Substitutions in a minibinder modelled against YceD

An isoleucine in a proline-rich loop is the most distinctive residue of the site studied on the large ribosomal RNA subunit accumulation protein YceD from Betaproteobacteria. The sequence used may represent one domain of the protein. All structures were computed, and effects on binding were inferred from those models without measurement.

Target sequence: MSQEGSTPVVIADPIRFARDARVLRGQVAVGRLGRLADQLFDASGSVAWELTGQAGEDRKPRLLLAANGTLRLRCQRCLGGLDWPLALSSRLLLVPVGQEIPEEELEDDEQDAIEAAADMDVVALLEDEILLALPIAPRHDECDVPRPEGGDSKKSPFAVLAGLKAGAGPR

Starting 85-residue binder: QHRRFYSKRVSRKLEQDFGEFGEQIGEFLEFVEEIEERNRRRNREYDYYYNEENYRIIIAFLQLLIPRFIQIIKLIEILFSRNPQ

That isoleucine, target I136, lay near a helical patch bearing L131 and L132, with acidic side chains such as D38, D112 and E129 around it. The binder approached with two helices and an N-terminal loop. All substitutions were in the binder, and each design was compared with the best so far, called the reference.

The first design, F5->L, changed a loop residue that packed against target V95, I101, A113 and I114. Predicted binding was essentially unchanged. Leucine kept these contacts and the backbone hydrogen bond to A113 and added target E115, suggesting that an aromatic ring was unnecessary. The starting binder remained the reference.

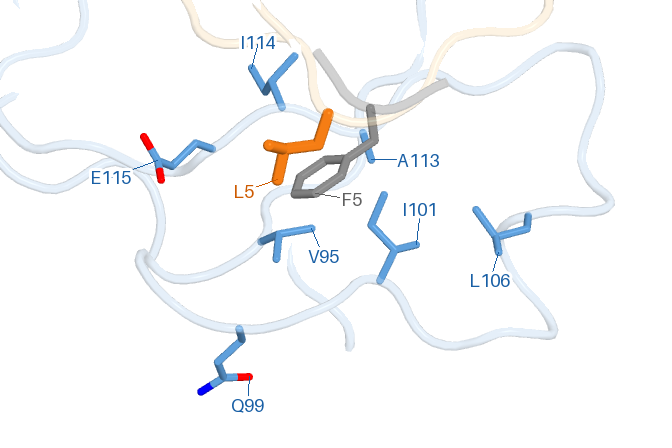
F5->L near target V95, I101, A113 and I114, with the old side chain gray, the new one orange and target residues blue. Throughout, dashed lines are the polar contacts of just the one model drawn; some don't hold up in repeat predictions, and the text doesn't count them.

K8->R replaced a first-helix lysine that touched target D109 and formed a salt bridge with E107. The substitution was predicted to be harmless and was not kept. In a shifted pose, arginine packed against E107 without the salt bridge, which therefore seemed dispensable.

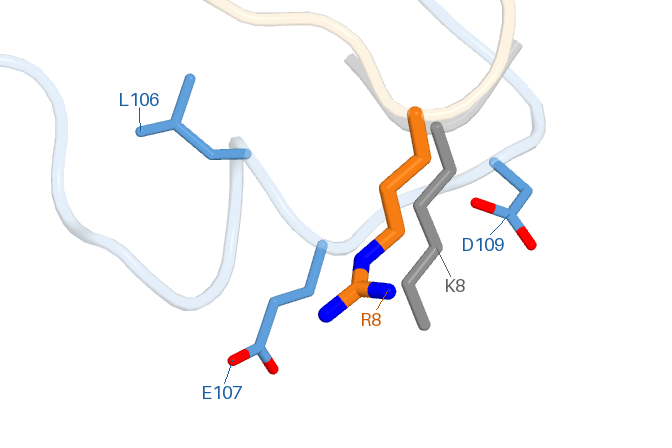
K8->R beside target L106, E107 and D109.

In Q1->N/F5->E/E53->Q, the old Q1 touched target A124, F5 occupied its hydrophobic patch, and E53 in the second helix had no stable partner. This design was predicted to bind more tightly and became the reference. N1 made no lasting contact, E5 only grazed target L106, and Q53 brushed target K154 and V160. As the pose shifted, binder R82 gained a salt bridge to target D112 and binder K13 packed on target L132. These helical contacts may have outweighed those lost by the loop, but no single substitution could be credited.

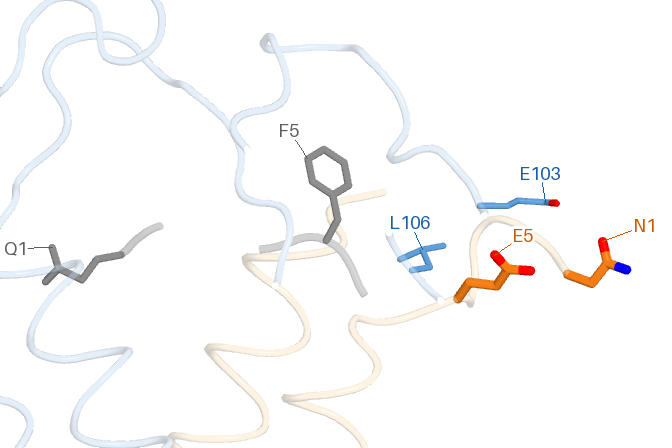
F5->E and Q1->N with target E103 and L106, the old binder superimposed on the new pose.

K13->D/R56->L/R68->E altered three basic residues. K13 touched target L132 and hydrogen-bonded to the L134 backbone, while R56 skimmed target K155 and P157. R68, in the second helix, hydrogen-bonded to target Q76 and lay against I136 and A137. Predicted binding was far weaker, and the design was discarded. No reliable pose emerged. Carboxylates cannot donate the hydrogen bonds that K13 and R68 had supplied, and the acidic site may have repelled them, although the individual effects were unresolved.

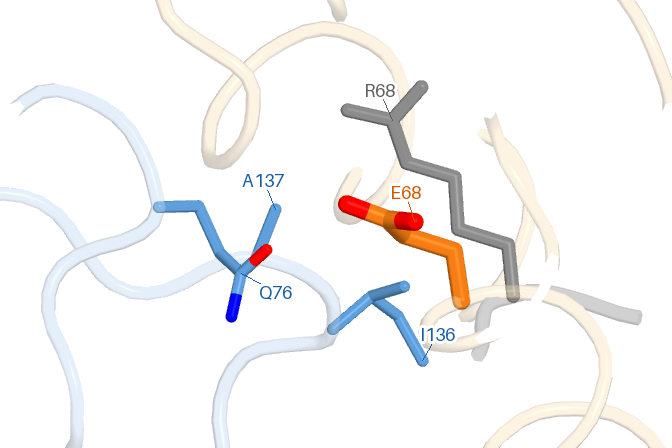
R68->E with target Q76, I136 and A137.

R9->Q/R68->K/R82->K changed R68 along with two arginines, one on each helix, that both formed salt bridges with target D112 and E129. The combination was predicted to be very harmful and was dropped. The pose moved, with Q9 scarcely reaching D112 and K82 lacking a stable contact, whereas K68 still engaged target Q76 and I136. Losing the bridges to the acidic pair was the likeliest explanation.

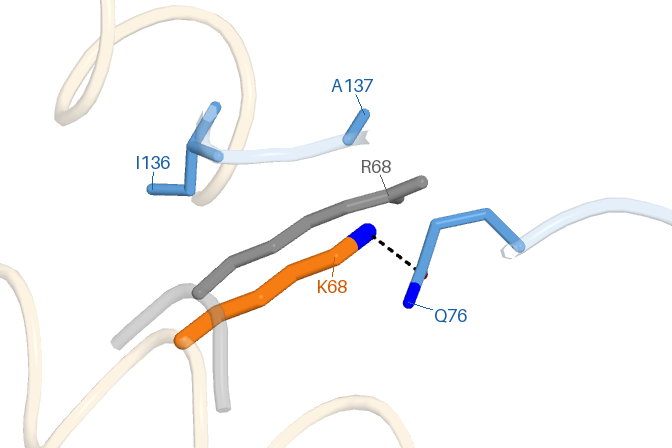
R68->K beside target Q76, I136 and A137.

E5->K/E34->N/R82->W replaced two glutamates that lightly touched target L106 and L164, respectively, and the arginine bridging D112 and E129. The design was predicted to bind more weakly and was set aside. In the shifted pose, K5 packed on target I101 and restored the backbone hydrogen bond to A113, but N34 and W82 found no steady partners. Tryptophan cannot form salt bridges, which may have contributed to the loss.

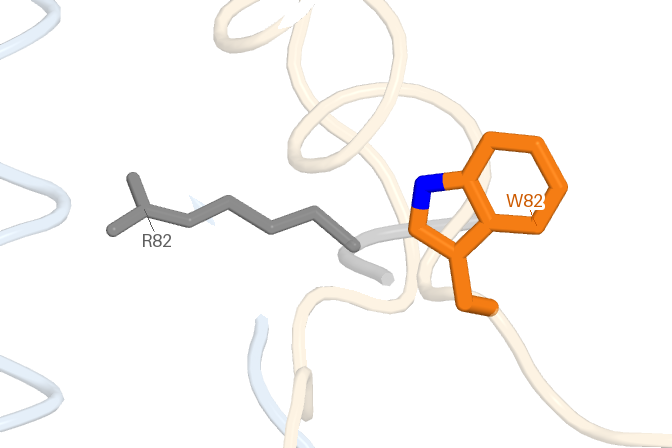
R82->W, with the old binder superimposed on the new pose and no target residue near enough to draw.

I78->K changed a second-helix residue packed against target D128, L131 and L132. By itself, this substitution was predicted to weaken binding greatly, and it was rejected. The binder adopted a different pose in which K78 had no persistent contact. The cost of burying a charge against the leucines probably exceeded any attraction to D128.

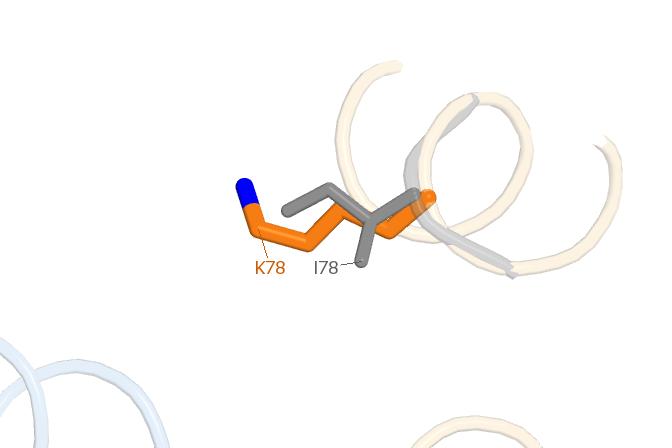
I78->K, with the old binder superimposed on the new pose and no target residue within drawing range.

Y49->D replaced a second-helix tyrosine that only brushed target K154. The prediction showed little change, and the reference stayed as it was. Aspartate made no stable contact, consistent with a peripheral position.

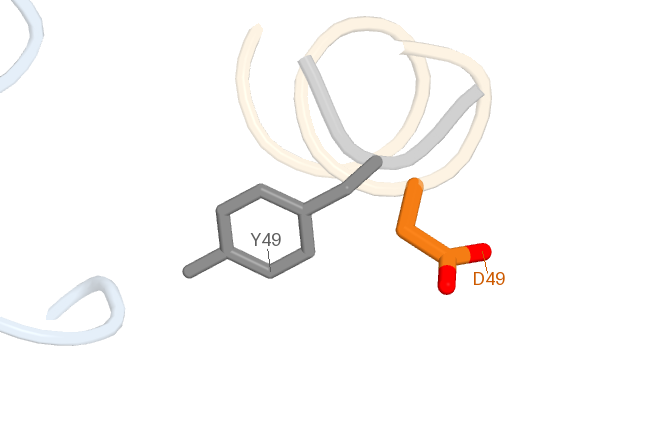
Y49->D, with the old binder superimposed on the new pose and no target residue close enough to show.

N54->A changed another second-helix residue, one without a steady target contact. It was predicted to be helpful and was carried forward. A54 and binder Y50 now packed against target P148, and the shift in pose let binder Q24 hydrogen-bond to target Q76 and binder E27 pair with target R139. A small, nonpolar, helix-favoring side chain plausibly allowed the proline to settle against the helix.

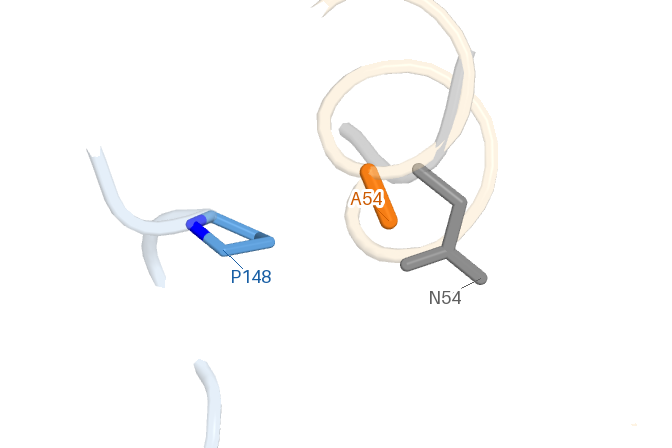
N54->A beside target P148, with the old binder superimposed on the new pose.

P67->N replaced a proline within the second helix that packed on target D38 and hydrogen-bonded through its backbone to Q39. Tighter binding was predicted, making this design the reference. Asparagine kept both interactions and added a hydrogen bond to the D38 backbone. Binder R68 gained contacts with target P138 and the R74 backbone while losing a hydrogen bond to Q39, and binder Q24 bonded to target R139. The polar amide probably suited this edge, and removing proline may also have relaxed the helix.

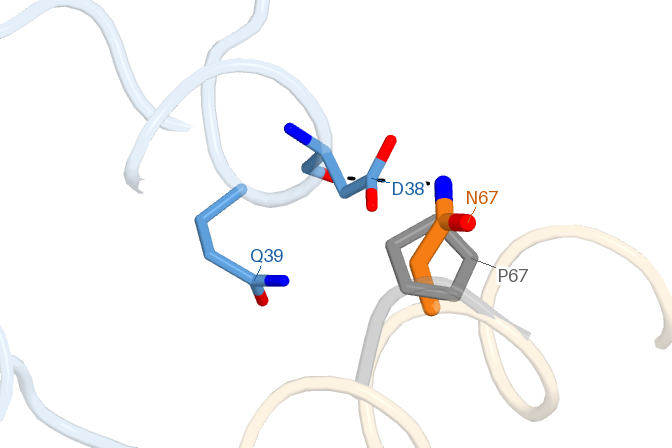
P67->N with target D38 and Q39.

F31->Y added a hydroxyl to a first-helix ring in slight contact with target P146. It was predicted to be harmless but was not adopted. Tyrosine packed on target V145 and hydrogen-bonded to the P146 backbone, so the new contacts did not explain the lack of benefit.

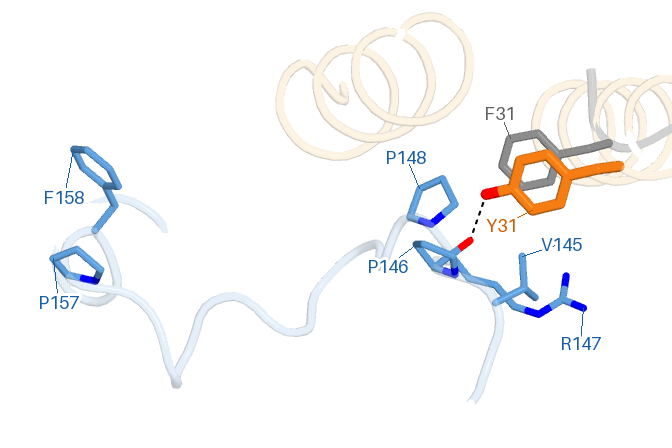
F31->Y near target V145, P146, R147 and P148.

D17->G/E20->I/R68->V changed three residues that all touched target I136, with R68 also hydrogen-bonding to Q76 and the backbones of R74 and I136. Predicted binding weakened, and the design was abandoned. In the altered pose, I20 still packed on I136, but G17 and V68 made only glancing contacts. Valine lacks the reach and hydrogen-bond donors of arginine, and glycine may have loosened the first helix; either could have contributed.

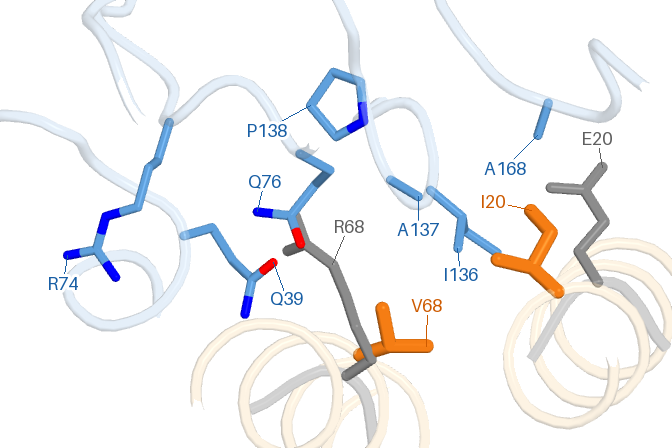
R68->V and E20->I around target R74, Q76, I136 and P138.

In R4->K/Q24->E/L75->R, the old R4 had no stable partner, Q24 touched target Q76, A137 and R139, and L75 in the second helix packed on target L131 and L132. The set was predicted to be harmful and was not retained. K4 remained free, E24 formed a salt bridge with R139, and R75 stayed against the leucines while hydrogen-bonding to nearby target backbone. However, the pose shifted, and binder V10 lost target L132 and binder R9 its bridge to target E129. A bulky charge on the hydrophobic patch may have displaced the first helix, though L75->R was not tested alone.

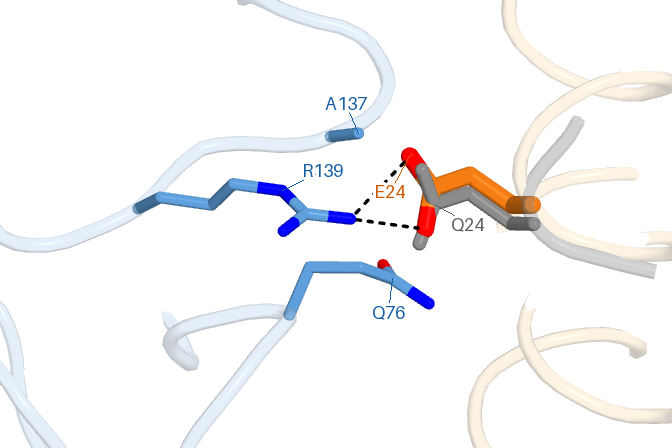
Q24->E with target Q76, A137 and R139.

E20->K/E27->W/F61->L altered residues that respectively touched target I136, paired with R139, and packed on L79 and P146. The design was predicted to bind about as well as the reference, which was retained. After a shift in pose, K20 still touched I136, L61 kept L79, and W27 had no steady contact. Neither the charge at position 20 nor the bridge to R139 appeared essential.

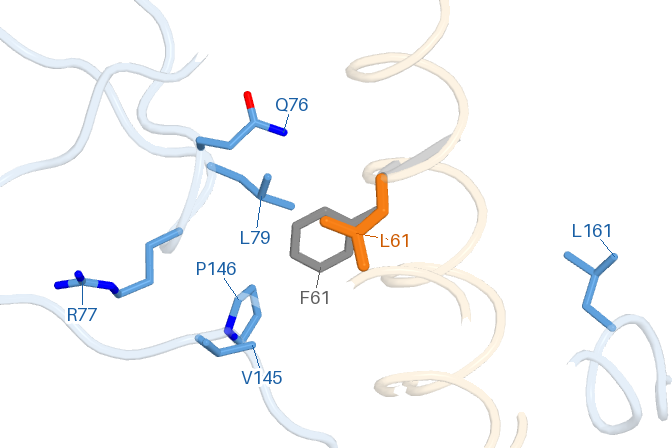
F61->L near target R77, L79 and P146.

K8->Q removed the charge from a lysine now simply packed against target E107. No appreciable effect was predicted, and lysine was kept. Glutamine just reached target D109, again suggesting a tolerant position.

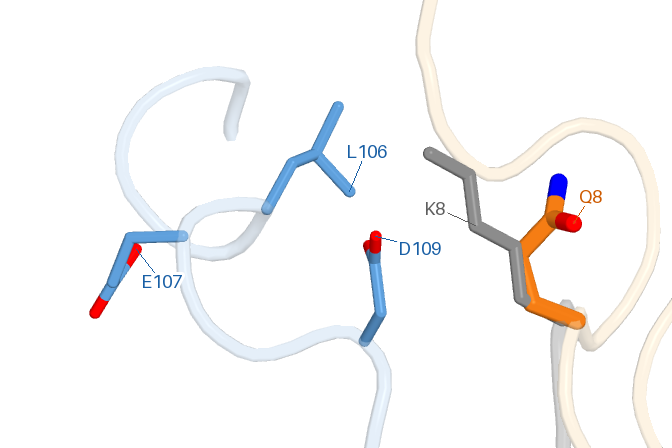
K8->Q with target L106, E107 and D109.

V10->M/F31->L/R38->K changed a first-helix valine packed on target L132 and two residues that grazed target P146 and D152, respectively. This design was predicted to bind more weakly and was discarded. In a shifted pose, M10 touched target D112 and L132, L31 packed on target V145, and binder K38 approached target R147. Repulsion between those positive charges or crowding by methionine could have been responsible.

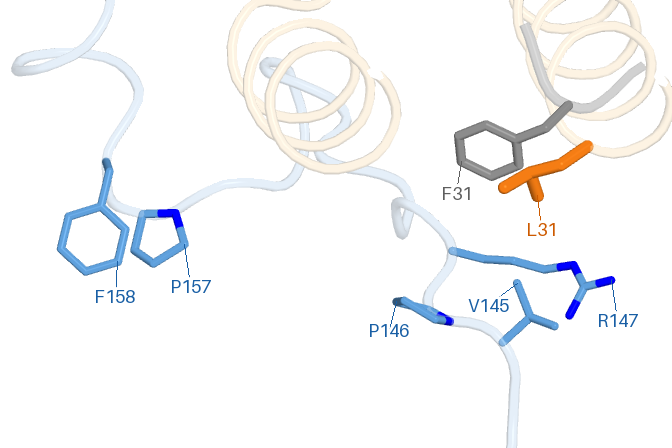
F31->L near target V145, P146 and R147.

A60->G removed a second-helix methyl group that lay in marginal contact with target L79. The substitution was predicted to be harmless and was not carried forward. Glycine remained just within reach of L79, implying that the methyl contributed little.

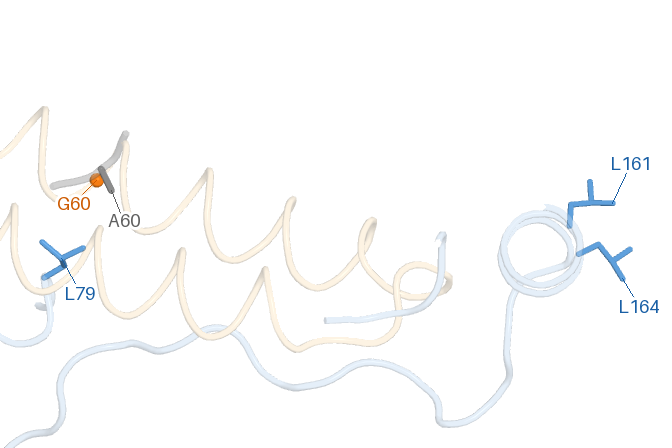
A60->G with target L79, L161 and L164.

R68->K, made alone, changed the arginine that engaged target R74, Q76, I136 and P138. Predicted binding was about the same, and arginine was retained. Lysine kept only the packing on I136 and the hydrogen bond to its backbone, so a long, positively charged donor seemed sufficient. This supported attributing the earlier R9->Q/R68->K/R82->K loss to positions 9 and 82, although the reference had since changed.

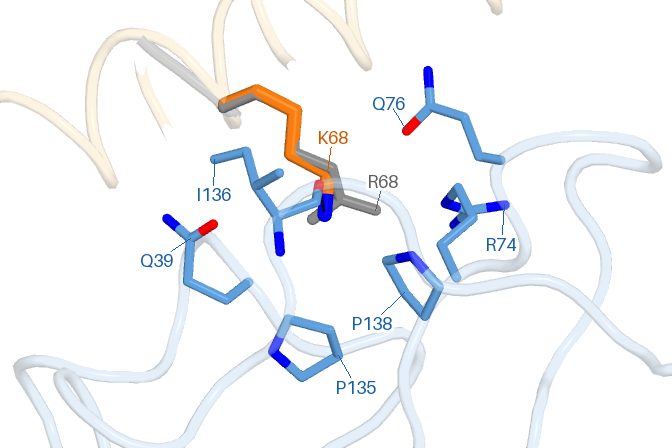
R68->K with target R74, Q76, I136 and P138.

The best design carried Q1->N/F5->E/E53->Q/N54->A/P67->N. It had a confidently modelled interface and was predicted to bind far more tightly than the starting binder.

Final sequence: NHRREYSKRVSRKLEQDFGEFGEQIGEFLEFVEEIEERNRRRNREYDYYYNEQAYRIIIAFLQLLINRFIQIIKLIEILFSRNPQ

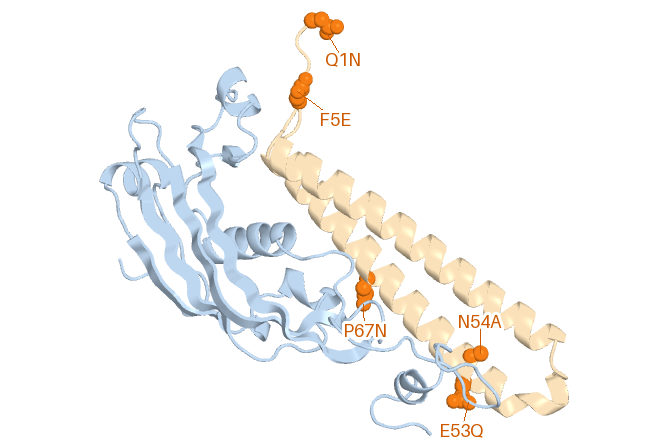
The final complex, with the target pale blue, the binder pale orange and side chains that differ from the start shown as orange spheres.

Overall, the predictions favored hydrophobic side chains on target L131 and L132, most clearly binder I78 and, with less direct support, L75 and V10. They favored arginines at binder positions 9 and 82 facing target D112 and E129, and arginine or lysine at 68 against target I136. Binder K13, Q71 and K74 supplied hydrogen bonds to the target backbone, though none was tested alone. Alanine was preferred at binder position 54 beside target P148, and asparagine at 67 beside target D38 and Q39. Binder positions 8, 49 and 60 tolerated the changes tried, and the N-terminal loop contacts appeared expendable. The models argued against placing charge on the leucine patch, removing the salt bridges to D112 and E129, or putting acidic or short side chains at position 68, with the last two cautions resting on combined substitutions.